Researcher: A lone tryptophan sits on a strand of our target, a DUF6894 domain-containing protein from Phyllobacteriaceae. The binder is a nanobody, numbered sequentially along its chain.

Target sequence: MPTFSFMYLDCDDVEQEIKGIEFPTPEAARAEALRSAKDLYDEAVEAGQQPSGWAVRVRDKDGKQICEISFDDVKGMAVASPL

Starting nanobody: EVQLVESGGGLVKPGGSLRLSCAASGFTGKFYYLAWFRQAPGKEREFVSAINYKGRTRYADSVKGRFTISRDNAKNSLYLQMNSLRAEDTAVYYCARIDGFIGYEYLGTNAYWGQGTLVTVSS

Backbone model:
């Protein structure tokens, strides 16, 4: 099963990286990145934080960028997260 | 080195209470949630409860109102208070850390898991 890395960024600085996450397709990885970004955005707003400059970036095992989801991209979306 | 160690499992009567503890160490990063999962013999591991880095909690419908997840950041500890226990709560309970906000079903072996503590609910 293909593996991907998820990076959580603040103004292009990588704050945290999780590697080796399995998804059946790059499209599935992108869908989860959207959910993750939306959940993180909602948490930040509820906590009174300003998530300007935060993003979730996904790459495959070869380093090819699959997507980058800025918090501006998920503002106002109704994507549910399992947590 | 990342470590999760559960304790507090045991034998308890239906309607009883039990408190599970999980000592967590060796972690870095700020975006994560801590969780309890359980696995009964012959069944798949199932979600029980989670608490994220800001203290927000979630519960499986089957335990909502009976179980309470909590954490102590000073002790790096996670707890599960289980009340009104039922026979169907019998399982090995696992403490877990899931980095980021990725759904636990996508982390597979990449999530950090304890070795488990057995809870048996029997008259």
């Amino acid at each position: 099963m293909p593996t991907f890395s998820f990076m959580y960024l603040d103004c292009d600085d990588v704050e945290q990286e999780i590697k080796g996450i399995e998804f059946p397709t790059p499209e599935a990885a992108r869908a989860e990145a959207l959910r993750s970004a939306k959940d993180l955005y909602d948490e930040a707003v509820e906590a009174g934080q300003q998530p300007s400059g935060w993003a979730v970036r996904v790459r495959d095992k070869d380093g090819k960028q699959i997507c980058e989801i800025s918090f501006d991209d998920v503002k106002g979306m109704a994507v549910a997260s399992p947590l | 080195e990342v470590q999760l160690v559960e304790s507090g499992g045991g034998l308890v009567k239906p309607g009883g209470s039990l408190r599970l503890s999980c000592a967590a160490s060796g972690f870095t990063g700020k975006f994560y949630y801590l969780a309890w999962f359980r696995q009964a013999p012959g069944k798949e591991r199932e979600f029980v409860s989670a608490i994220n880095y800001k203290g927000r909690t979630r519960y499986a419908d089957s335990v909502k109102g009976r179980f309470t997840i909590s954490r102590d950041n000073a002790k790096n500890s996670l707890y599960l208070q289980m009340n009104s226990l039922r026979a169907e709560d019998t399982a090995v309970y696992y403490c877990a850390r899931i980095d980021g906000f990725i759904g636990y079903e996508y982390l597979g072996t990449n999530a950090y898991w304890g070795q488990g503590t057995l809870v048996t609910v029997s008259s």

How do they meet?

Modeller: The structures and binding outcomes here are all computed predictions, not measurements. The binder's CDR1 places F31 against target W54, Y8, Q16 and L40. CDR2 faces the target's acidic E43 and E46, while CDR3 spans strands and helix. Each step is compared with the parent, the best design so far.

Researcher: What is the verdict on binder substitutions F31->D and Y33->L?

Modeller: Strongly detrimental, by prediction, so the parent stays. Aspartate puts a charge where F31's ring meets target Y8, L40 and W54, probably a poor match for that oily patch. Binder Y33 has no steady contact to lose. The variant cannot be placed reliably, so the explanation is inferred from the parent.

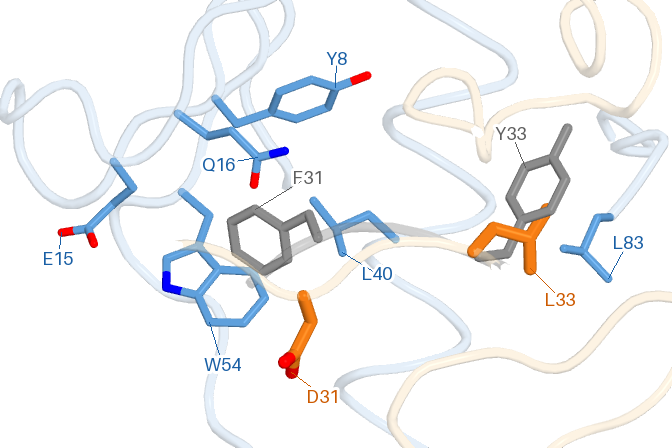
F31->D and Y33->L overlaid on the parent's pose near target Y8, L40, W54 and L83, with old side chains gray, new ones orange and target residues blue. These views use one predicted model apiece and draw its polar contacts as dashes; only those that persist from model to model count as bonds in the text.

Researcher: Do G29->Y and D99->L tighten or loosen the modelled complex?

Modeller: They loosen it, leaving no dependable structure. In the parent, G29 grazes target Q16 and D99 rests on target I18. Leucine might seem a natural partner for isoleucine, so these contacts don't explain the loss.

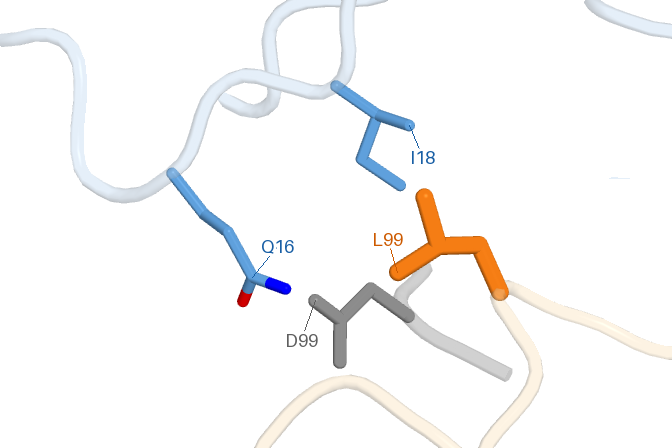
D99->L overlaid on the parent's pose beside target Q16 and I18.

Researcher: Does the variant with R58->E and G100->P bind less well than the parent?

Modeller: Yes, less well in the prediction, and its placement is uncertain. Binder R58 lies against target L83, while G100 skims target Y8, Q16 and I18. Proline may distort CDR3, though the charge reversal could also matter.

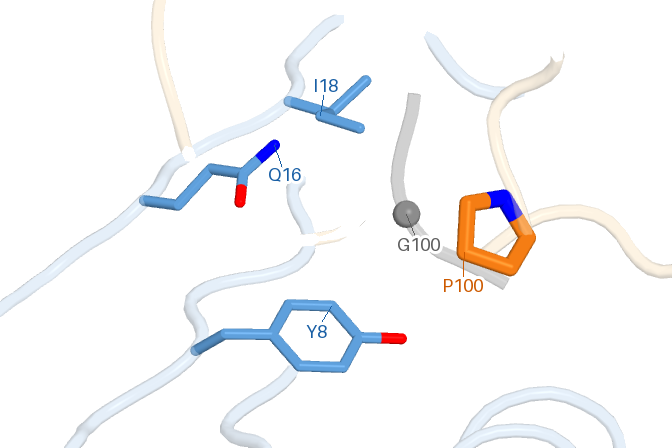
G100->P near target Y8, Q16 and I18.

Researcher: Your verdict on K30->R with I102->A?

Modeller: Predicted to be detrimental, with no clear pose. Binder K30 has a backbone hydrogen bond with target Q16, which arginine could keep. The likelier cost is shortening I102, whose branched side chain reaches the target's hydrophobic F6 and I21.

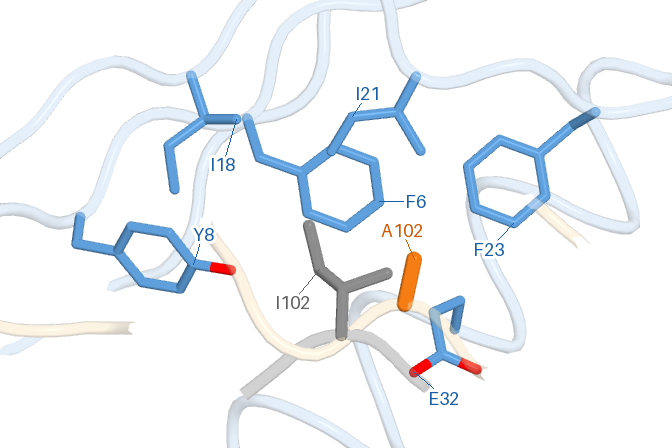
I102->A beside target F6 and I21.

Researcher: Is the complex tighter or looser with F31->H and N110->F?

Modeller: Looser, as computed, and its geometry is unsettled. Histidine keeps a ring for the patch around target W54 but is more polar. Phenylalanine cannot reproduce the hydrogen bond from binder N110 to the backbone of target G20. Either could hurt.

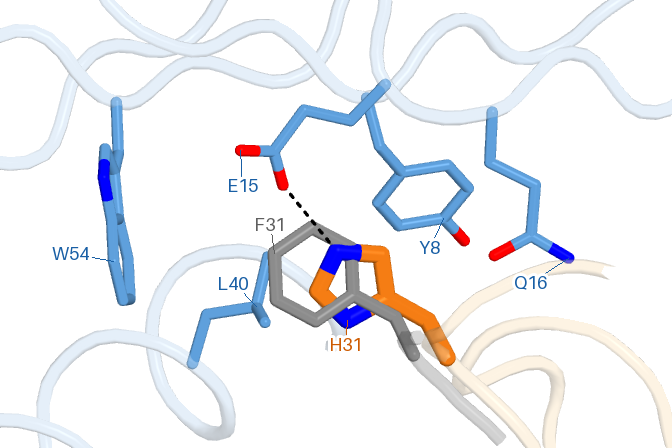
F31->H among target Y8, Q16, L40 and W54.

Researcher: Do N52->A and R58->L weaken binding?

Modeller: No, predicted binding improves, and this becomes the parent. Binder position 52 trades a hydrogen bond with target E43 for packing against it, while binder Y53 and K54 gain backbone hydrogen bonds with that glutamate. Leucine reaches target P82 as well as L83, plausibly suiting this nonpolar tail better than arginine. Neither substitution can be credited alone.

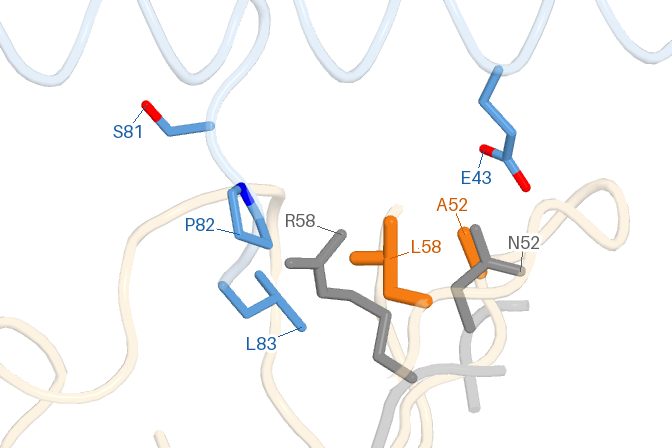
R58->L and N52->A with target E43, P82 and L83.

Researcher: How do you judge K54->Y with Y106->Q?

Modeller: Neutral in the model, so neither is kept. Binder Y54 adds target A44 and Q49 to lysine's contacts with E43 and A47. Binder Q106 holds target F23 but loses E32. Other contacts shift too, including loss of the salt bridge between binder K30 and target E15, so gains and losses may cancel.

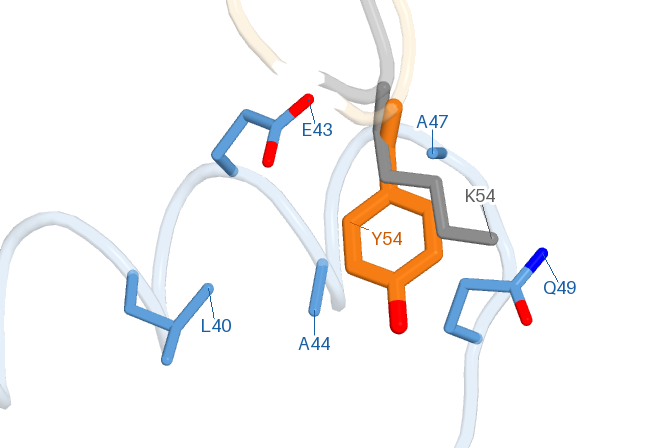
K54->Y beside target E43, A44, A47 and Q49.

Researcher: Do G29->L and G103->Y tighten or loosen the complex?

Modeller: They loosen it greatly in the prediction, and no trustworthy pose emerges. Binder G29 only brushes target Q16, but G103 makes a backbone hydrogen bond with target E32. That close approach may leave no room for tyrosine.

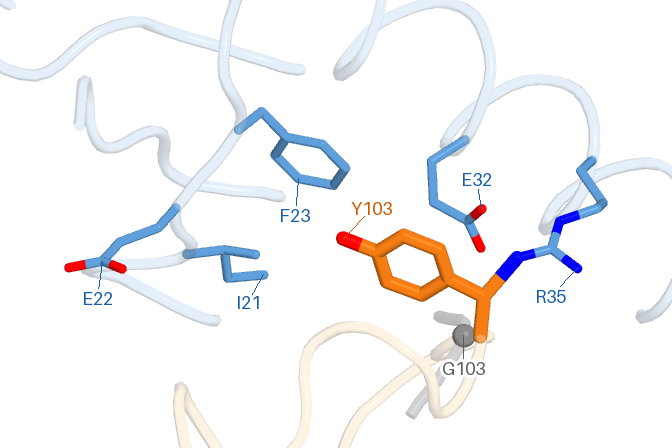
G103->Y near target F23, E32 and R35.

Researcher: Does binding suffer with F31->T and I102->Y?

Modeller: Yes, predicted binding is far worse, with the binder's position unresolved. Threonine removes the ring lying against target Y8 and L40, while tyrosine may be too large for isoleucine's place by target F6, I21 and E32.

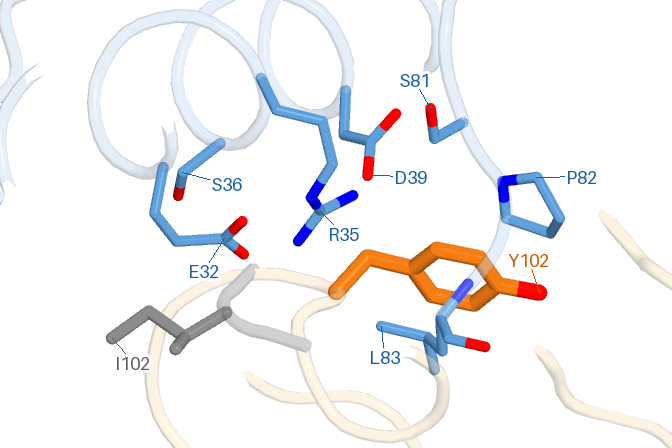
I102->Y overlaid on the parent's pose, with target E32, R35, D39 and P82.

Researcher: What is the verdict on Y53->R and D99->F?

Modeller: Highly detrimental, as modelled. Binder Y53's backbone hydrogen bond with target E43 need not depend on tyrosine, whereas phenylalanine may crowd the spot where D99 meets target I18. Without a reliable structure, that remains conjecture.

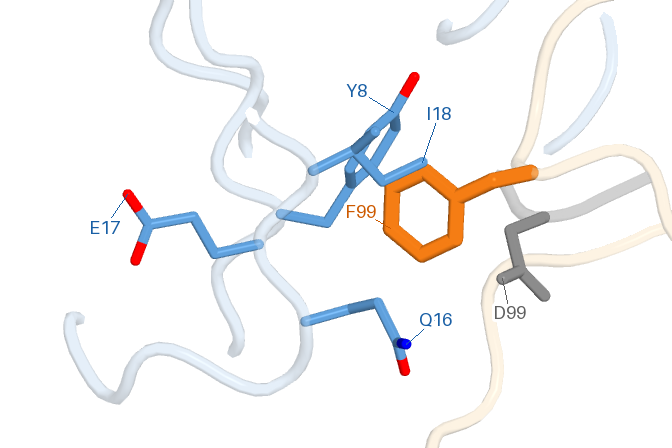
D99->F near target Y8, Q16 and I18.

Researcher: Tighter or looser with Y104->I and Y106->H?

Modeller: Looser, by prediction, with no settled arrangement. The parent's Y104 leans on target L83, and its Y106 on target F23 and E32. Smaller side chains may cover those surfaces less fully.

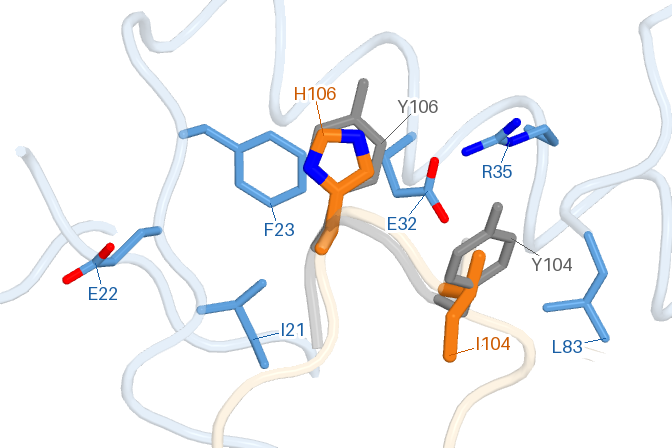
Y106->H and Y104->I with target F23, E32 and L83.

Researcher: Does the variant with G29->A and G100->A bind less well?

Modeller: Yes, far less well in the model, which cannot place it securely. Both binder glycines touch lightly, G29 at target Q16 and G100 at target Y8, Q16 and I18. Since the proline variant also loses, position 100 may need glycine's small size or backbone freedom.

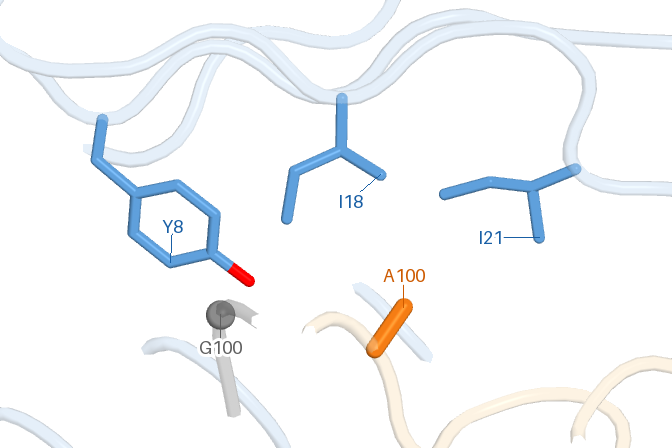
G100->A overlaid on the parent's pose near target Y8, I18 and I21.

Researcher: Your verdict on G29->N with Y53->A?

Modeller: Beneficial, by prediction, and both carry forward. Binder N29 packs against target Q16, which glycine only grazes, and A53 keeps the backbone hydrogen bond with target E43, suggesting the ring is dispensable. Binder K54 gains a hydrogen bond to target Q49 and binder N110 meets target I21, although binder D99 eases off target I18. Either substitution could be responsible.

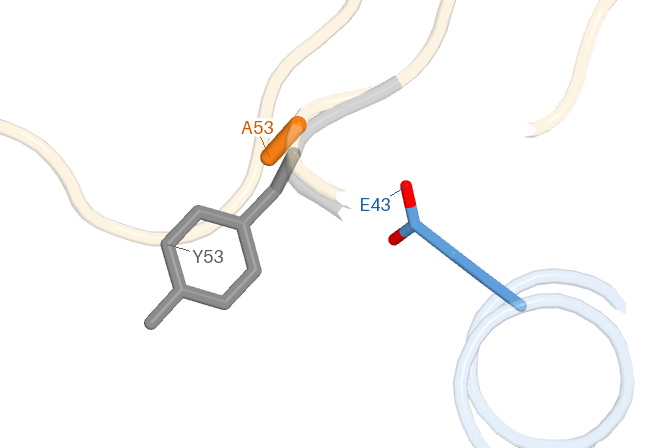
Y53->A beside target E43.

Researcher: Do F31->N and Y106->F tighten or loosen the modelled complex?

Modeller: They loosen it sharply, leaving its structure uncertain. Binder position 106 retains a ring for target F23 and E32, so suspicion falls mainly on the small, polar asparagine replacing F31 against target W54.

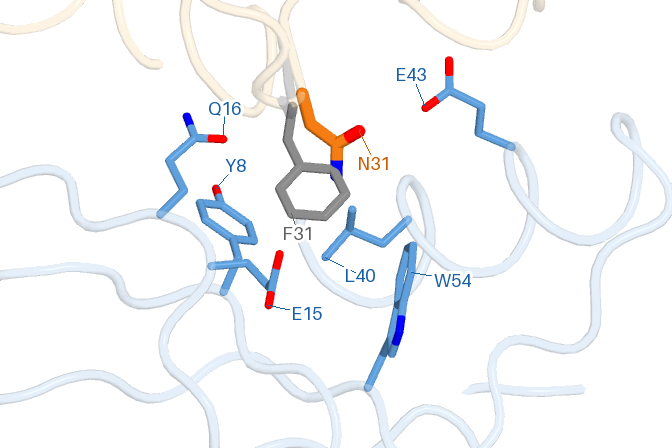
F31->N overlaid on the parent's pose among target Y8, L40, E43 and W54.

Researcher: Is binding weaker when F31->N comes with K54->H?

Modeller: Yes, it is predicted to be much weaker, again without a credible pose. Histidine may forfeit binder K54's hydrogen bond to target Q49, but two large losses sharing F31->N point toward the missing phenyl ring.

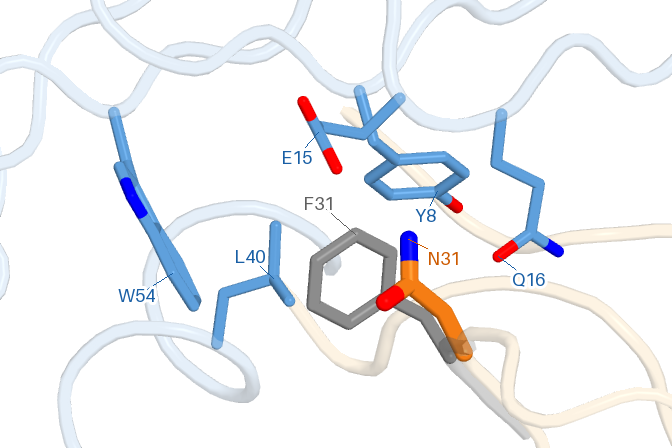
F31->N overlaid on the parent's pose beside target Y8, Q16, L40 and W54.

Researcher: How do you judge F31->Q with F101->H?

Modeller: Severely detrimental in the model, with no firm placement. Binder F31 and F101 both touch target L40, and F101 also lies along target S36 and D39. Making both more polar probably undermines a shared hydrophobic cluster.

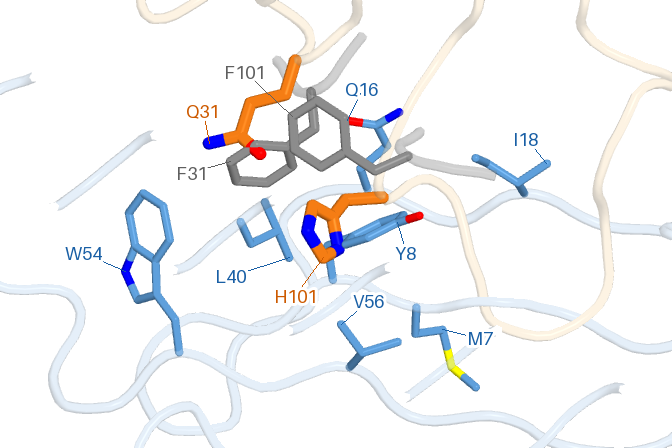
F101->H and F31->Q overlaid on the parent's pose near target Y8, I18, L40 and W54.

Researcher: Is the complex tighter or looser with D99->M and N110->E?

Modeller: Much looser, as computed, and the pose is doubtful. Glutamate brings charge to where binder N110 meets the target's nonpolar I18 and I21. Binder D99 hardly contacts the target, yet every pair making it hydrophobic loses, so it may help shape CDR3.

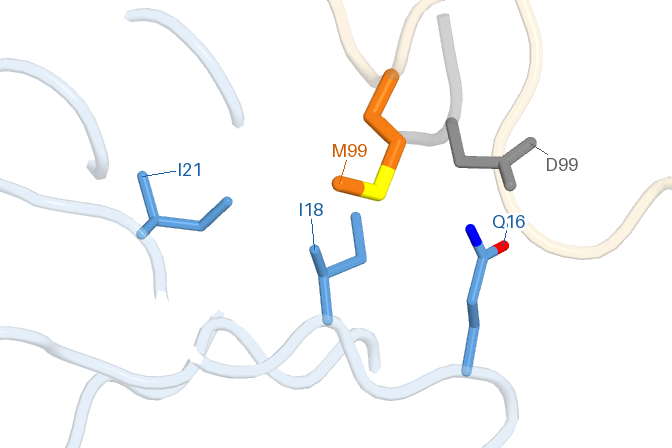
D99->M overlaid on the parent's pose near target Q16, I18 and I21.

Researcher: Does the variant with N29->G and Y104->F bind less well than the parent?

Modeller: No, it is predicted to bind better, and both are kept. Binder F104 retains tyrosine's contact with target L83 and adds packing and a backbone-to-backbone hydrogen bond with P82. Binder Y33 shifts from target L83 to P82, and binder R56 bonds to the backbone of target A80. Restoring G29 gives up packing against target Q16. Losing the hydroxyl may let the tail settle closer, though that effect is not isolated.

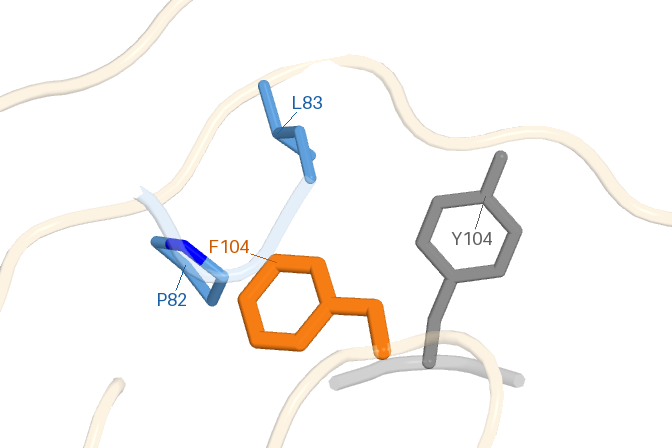
Y104->F with target P82 and L83.

Researcher: Which design ranks highest overall?

Modeller: That one, with predicted binding far better than the start. It carries N52->A, Y53->A, R58->L and Y104->F.

Its sequence: EVQLVESGGGLVKPGGSLRLSCAASGFTGKFYYLAWFRQAPGKEREFVSAIAAKGRTLYADSVKGRFTISRDNAKNSLYLQMNSLRAEDTAVYYCARIDGFIGFEYLGTNAYWGQGTLVTVSS

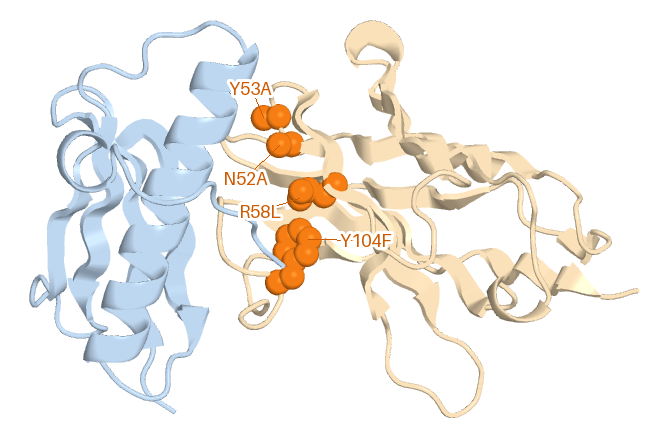
The whole final complex, with the target pale blue, the binder pale orange and side chains that differ from the start as orange spheres.

Researcher: So what does this target want from a binder?

Modeller: The predictions favor a hydrophobic centre: binder F31 against target Y8, L40 and W54, binder F101 along the helix, and binder I102 against target F6, I18 and I21. They also favor nonpolar L58 and F104 on the binder to meet the target's tail. In CDR2, alanines at 52 and 53 accompany backbone hydrogen bonds with target E43, while positively charged R56 pairs with target D39 and E46.

Because substitutions come in pairs, single-position preferences remain inferences. Still, the predictions favor keeping the binder's G100, G103 and N110, and avoiding polar replacements at 31, hydrophobic ones at 99, and much smaller or larger side chains at 102.